Researcher: A phenylalanine in a loop, beside a stretch of strands, marks this site on the adaptor-binding domain (ABD) of the human PI3K catalytic subunit alpha. The binder is a nanobody, and numbering runs sequentially along each chain, with no antibody scheme.

The target is: MPPRILVECLLPNGMIVTLECLREATLITIKHELFKEARKYPLHQLLQDESSYIFVSVTQEAEREEFFDETRRLCDLRLFQPFLKVIEPV

The starting nanobody is: EVQLVESGGGLVQAGGSLRLSCAASGFTVSGSPMGWYRQAPGKQRVVVASIFNVGSTMYPDSVKGRFTISRDNAKNTVYLQMNSLKPEDTAVYYCAKIELLPFLDLHWGQGTQVTVSS

Structure prediction before any mutation:
Amino acid sequence: MPPRILVECLLPNGMIVTLECLREATLITIKHELFKEARKYPLHQLLQDESSYIFVSVTQEAEREEFFDETRRLCDLRLFQPFLKVIEPV
Amino acid sequence: EVQLVESGGGLVQAGGSLRLSCAASGFTVSGSPMGWYRQAPGKQRVVVASIFNVGSTMYPDSVKGRFTISRDNAKNTVYLQMNSLKPEDTAVYYCAKIELLPFLDLHWGQGTQVTVSS
Repeated sequence: MPPRILVECLLPNGMIVTLECLREATLITIKHELFKEARKYPLHQLLQDESSYIFVSVTQEAEREEFFDETRRLCDLRLFQPFLKVIEPV
Repeated sequence: EVQLVESGGGLVQAGGSLRLSCAASGFTVSGSPMGWYRQAPGKQRVVVASIFNVGSTMYPDSVKGRFTISRDNAKNTVYLQMNSLKPEDTAVYYCAKIELLPFLDLHWGQGTQVTVSS
């Protein structure tokens, strides 16, 4: 796998942000960079603090998975594609 | 309505080639994240190729160098070129699209059977 991966992130305010992430980056790090990038745009005002959200994606086994353990690394998630959706967990 | 119709499967001898097609309707394949999955009897369904909306591709090591995903935007069709086929490639192959809204989910068709004889 390449050392850096382009990751598409969908935010609940409708923003789509593409990040270049290390394959070993933790979800905590990715989320922080995502919200840092989002603050550059007026729509960020619709977002709660990053701690209110988790990532969800689709795995290589075609299963939707919510990633509550944010210490996991991108390379270990076994994603179908490097795509992460930001959700407020219920 | 999103629909995906796979075709091009069949019986082929080991070392041979097949090209699978996935005709899409209800959305455009250009700029959409797409992929191919396969499921052998008694095994998990797993991805064998993906293409991002920007055109970059990914493959697991088991097929890298042998399989190529591509798309034809004019025909709204995604392809899987499979070369140097092995008996372990025998499976039902599914075309897949990530559906972002209203749910983050995979959408795929009914699949096409690929059988590789030794």

How do they meet?

Modeller: Every structure and binding effect here is inferred by computation, not measured. Your phenylalanine is the target's F80, which lies against the binder's framework residues Y37 and V47. CDR2 meets the target's Q81 and P82, while CDR3 covers the strands around its V58 and F83.

Researcher: The first step is F52->N, in CDR2. Would I regret ordering it?

Modeller: Probably; predicted binding gets worse. The original ring rests against the target's Q81 and P82. The variant cannot be placed reliably, so there are no new contacts to explain the drop. The starting sequence remains the working design.

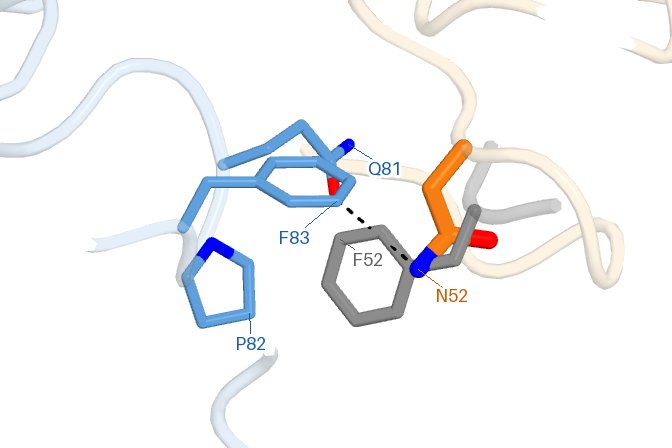
F52->N near the target's Q81, P82 and F83, with the old side chain gray, the new one orange and target residues blue. Each close-up shows one of several predicted models, with close polar atoms joined by dashes; the text goes by what most predictions agree on, which may be fewer bonds.

Researcher: Is the P33->I variant, in CDR1, predicted to bind more strongly?

Modeller: No, it probably binds more weakly. The proline only grazes the target's Q81, and the variant's position is too uncertain to suggest a cause. Proline stays.

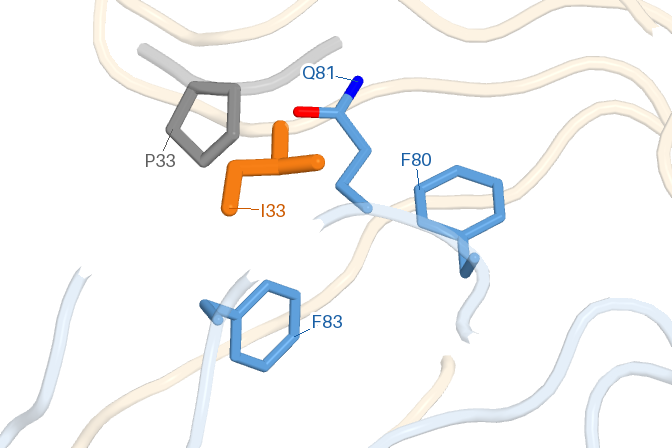
P33->I beside the target's F80, Q81 and F83.

Researcher: What's the binding outcome of F103->D, in CDR3?

Modeller: A predicted improvement. The phenylalanine hardly reaches the target's K85, whereas aspartate forms a salt bridge with its R64. Exchanging an underused hydrophobic ring for a complementary charge plausibly explains the gain, although CDR1 and CDR2 contacts also shift. D103 joins the working design.

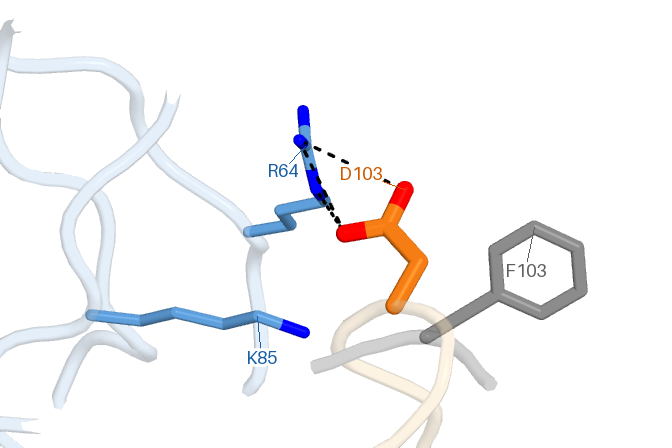
F103->D with the target's R64 and K85.

Researcher: Is this binder improved by I98->L, also in CDR3?

Modeller: It appears so, by a large computed margin. Isoleucine touches the target's V58, F80 and F83, while leucine keeps only V58 and F80. The contacts alone don't explain the gain; perhaps branching farther from the backbone fits this hydrophobic patch more comfortably. L98 is carried forward.

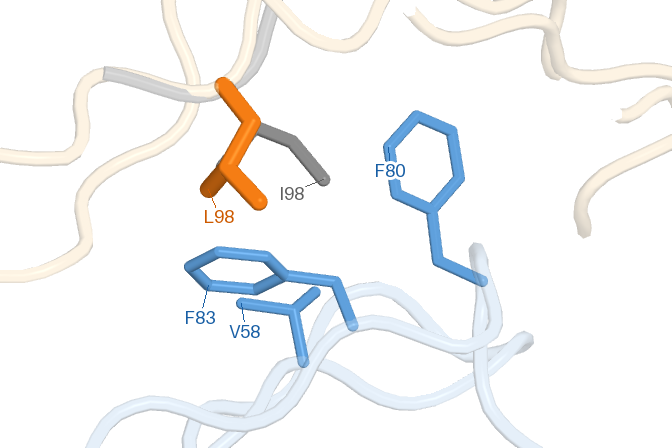
I98->L with the target's V58, F80 and F83.

Researcher: On this background, is P33->I something I'd regret ordering?

Modeller: Probably; modelled binding gets far worse. Proline just brushes the target's F80, and isoleucine presses against F80, Q81 and F83. However, the binder's L98 loses F80, and its S56 loses a backbone hydrogen bond to Q81. The added bulk may displace better interactions, or the loop may need proline's rigidity. The substitution is dropped.

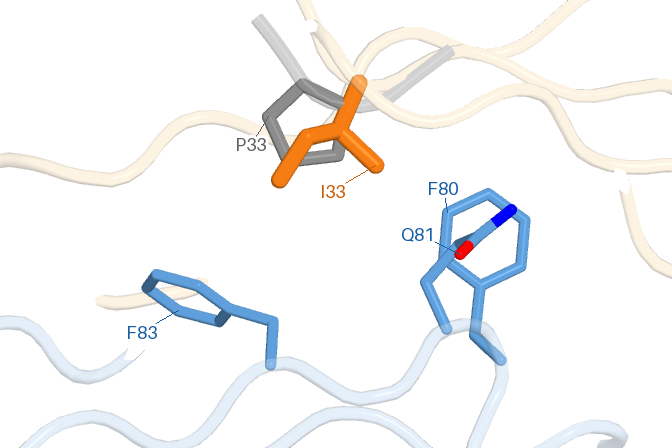
P33->I among the target's F80, Q81 and F83.

Researcher: Is the F52->S variant predicted to bind more strongly?

Modeller: No, it appears comparable. The ring now lies against the target's E8, Q81 and F83, and serine only skims E8 and Q81. New binder contacts elsewhere, with the target's Q60 and E63, may compensate. The ring seems dispensable on this background, but the working design keeps it.

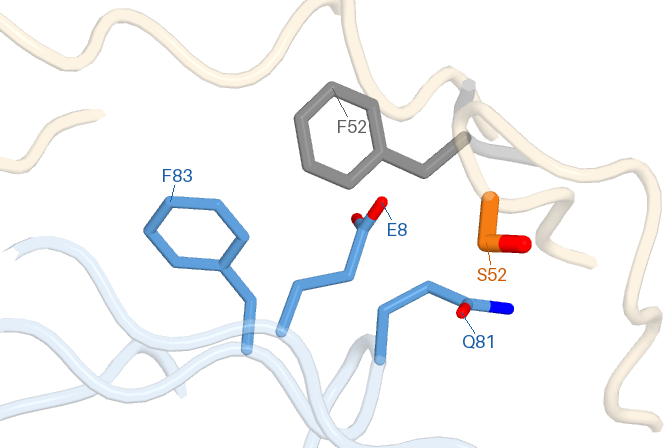
F52->S near the target's E8, Q81 and F83.

Researcher: What does M58->Q, in CDR2, do to binding?

Modeller: The prediction is a reduction. Both side chains touch the target's P82, though a polar amide may suit that nonpolar ring less well. Elsewhere, the binder's F52 loses the target's F83, and its Q44 gains a hydrogen bond to the target's E63. Methionine stays.

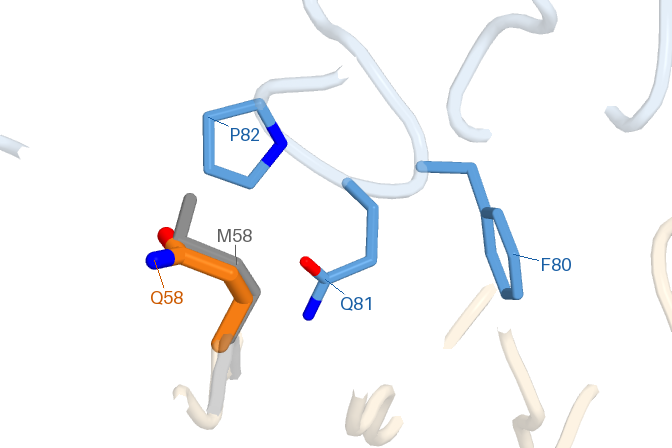
M58->Q beside the target's F80, Q81 and P82.

Researcher: Is the binder improved by M58->Y?

Modeller: It appears not; computed binding worsens. Tyrosine gives up the target's P82 to lean on and hydrogen-bond with Q60, and the same shifts occur elsewhere as with glutamine. Together, these steps suggest that a flexible, nonpolar side chain fits best here, and M58 is retained.

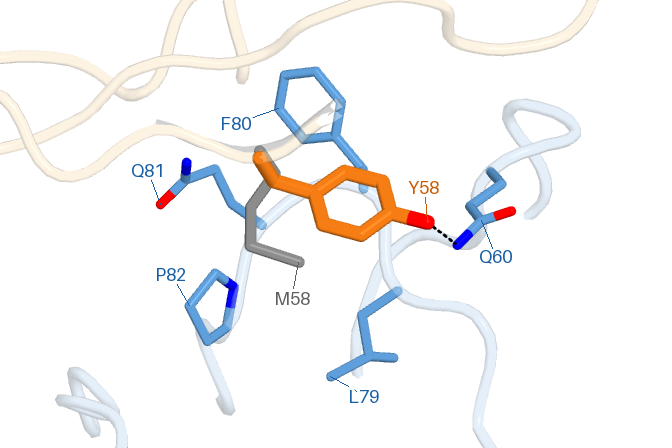
M58->Y with the target's Q60 and L79 through P82.

Researcher: Would I regret ordering L106->F, in CDR3?

Modeller: No, it is expected to improve binding. Leucine contacts the target's V58 and A62; phenylalanine keeps both and also reaches F80. The larger ring probably covers this hydrophobic surface more completely. The binder's Y37 also picks up the target's Q60. F106 enters the working design.

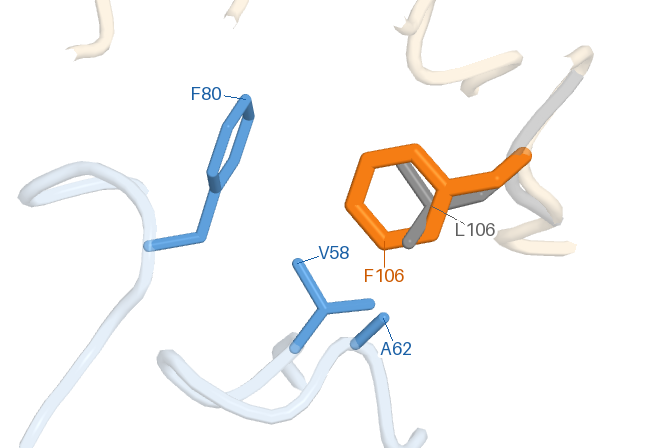
L106->F with the target's V58, A62 and F80.

Researcher: Is the L100->V variant, in the same loop, predicted to bind more strongly?

Modeller: No, it looks about the same. Valine preserves the contact with the target's F83 and the backbone hydrogen bond to K85. It adds the target's L10, while the binder's L104 loses F83, which may be an even trade. Leucine stays.

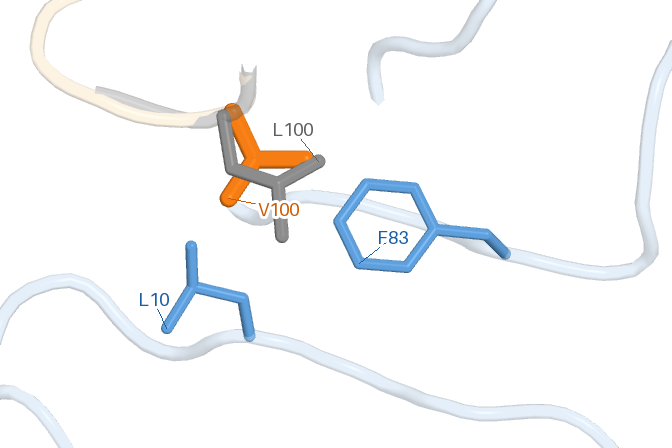
L100->V near the target's L10 and F83.

Researcher: What's the binding outcome of D103->G?

Modeller: A slight predicted reduction. Glycine cannot form the salt bridge to the target's R64 and scarcely meets K85. The binder's N53 also loses its hydrogen bond to the target's E8. That fits a helpful but modest role for the charge pair, and D103 is kept.

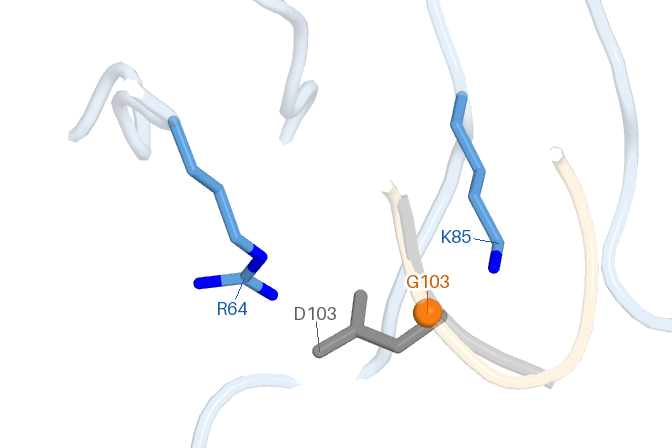
D103->G with the target's R64 and K85.

Researcher: Is this binder improved by L100->F?

Modeller: It appears not; modelled binding worsens. Like leucine, phenylalanine touches the target's F83 and bonds through its backbone to K85. The binder's L104 loses F83, but that also happens with valine, so the contacts don't settle the cause. The ring may simply be too bulky. L100 remains.

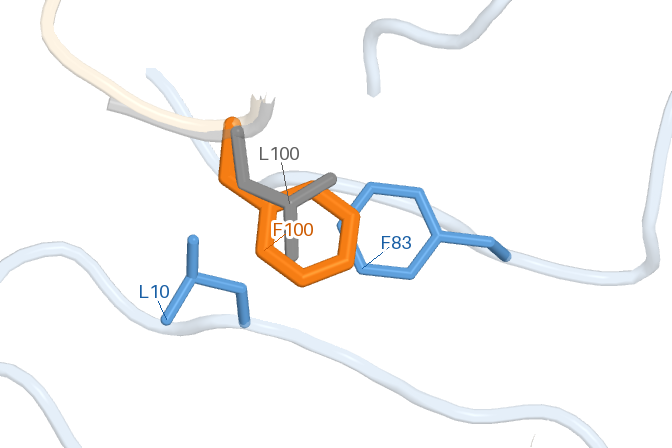
L100->F near the target's L10 and F83.

Researcher: Is L104->V, in CDR3, something I'd regret ordering?

Modeller: Probably; predicted binding gets far worse. Leucine spans the target's V56, S57, V58, F83 and K85, whereas valine meets only V58 and R64. Hydrogen bonds from the binder's S50 and N53 to the target's Q81 and E8 also disappear. Valine seems too short to seat against the strands, which may unsettle CDR2 as well. Leucine is retained.

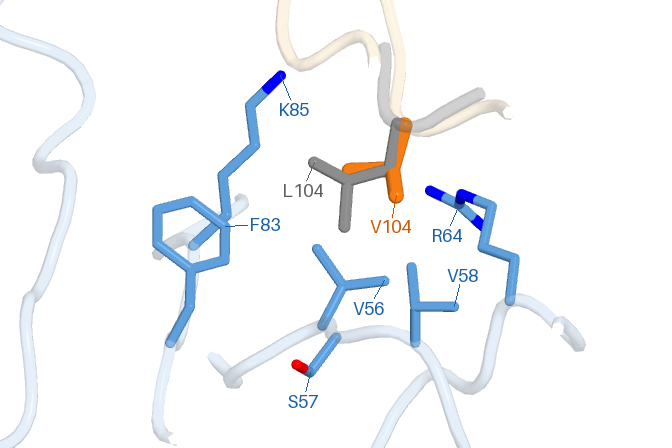
L104->V with the target's V56, S57, V58, R64, F83 and K85.

Researcher: Is the F52->Y variant predicted to bind more strongly?

Modeller: No, it appears comparable. Tyrosine keeps the ring's contacts with the target's E8 and Q81 and adds a hydrogen bond to E8. That bond may only repay the cost of displacing water from the polar groups. The working design is unchanged.

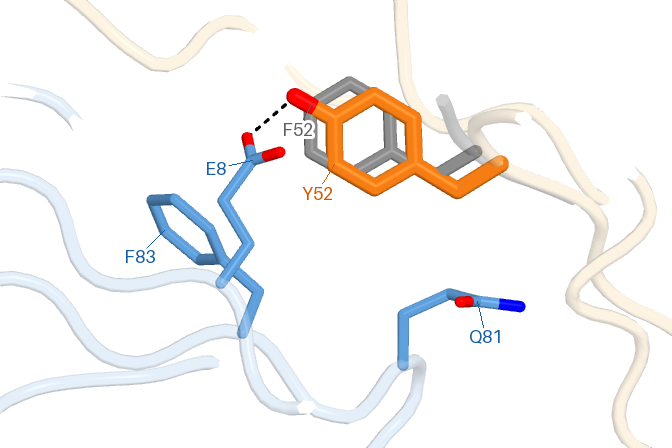
F52->Y beside the target's E8, Q81 and F83.

Researcher: Which design comes out best overall?

Modeller: The one carrying I98->L + F103->D + L106->F. It is predicted to bind far better than the start, with a confidently modelled interface.

Its sequence is: EVQLVESGGGLVQAGGSLRLSCAASGFTVSGSPMGWYRQAPGKQRVVVASIFNVGSTMYPDSVKGRFTISRDNAKNTVYLQMNSLKPEDTAVYYCAKLELLPDLDFHWGQGTQVTVSS

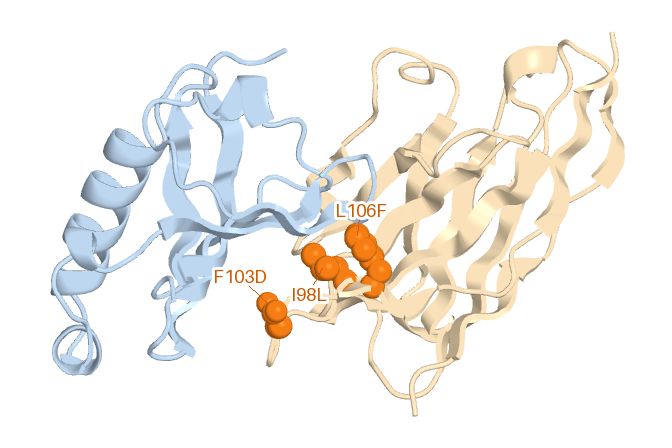
The final complex, with the target pale blue, the binder pale orange and the side chains from I98->L + F103->D + L106->F as orange spheres.

Researcher: So what does this target want from a binder?

Modeller: The predictions favor closely fitted hydrophobic side chains in CDR3: leucine at 98 and phenylalanine at 106 against the target's V58 and F80, leucine at 104 across the strands, and leucine or valine at 100 against its F83. Alongside these, they favor aspartate at 103, opposite the target's R64.

Around that core, the binder's Y37 and V47 hydrogen-bond to the target's backbone at T59 and Q60, while its S50 and N53 engage the target's Q81 and E8, though no step varies those positions. Binder position 58 does best with methionine, and 52 accepts phenylalanine, tyrosine or serine.

The predictions argue most strongly against valine at 104 and isoleucine in place of proline at 33. They also disfavor phenylalanine at 100, asparagine at 52, glutamine or tyrosine at 58 and, mildly, glycine at 103. On this surface, they appear to reward side chains that fit without disturbing their neighbors more than side chains that merely add contacts.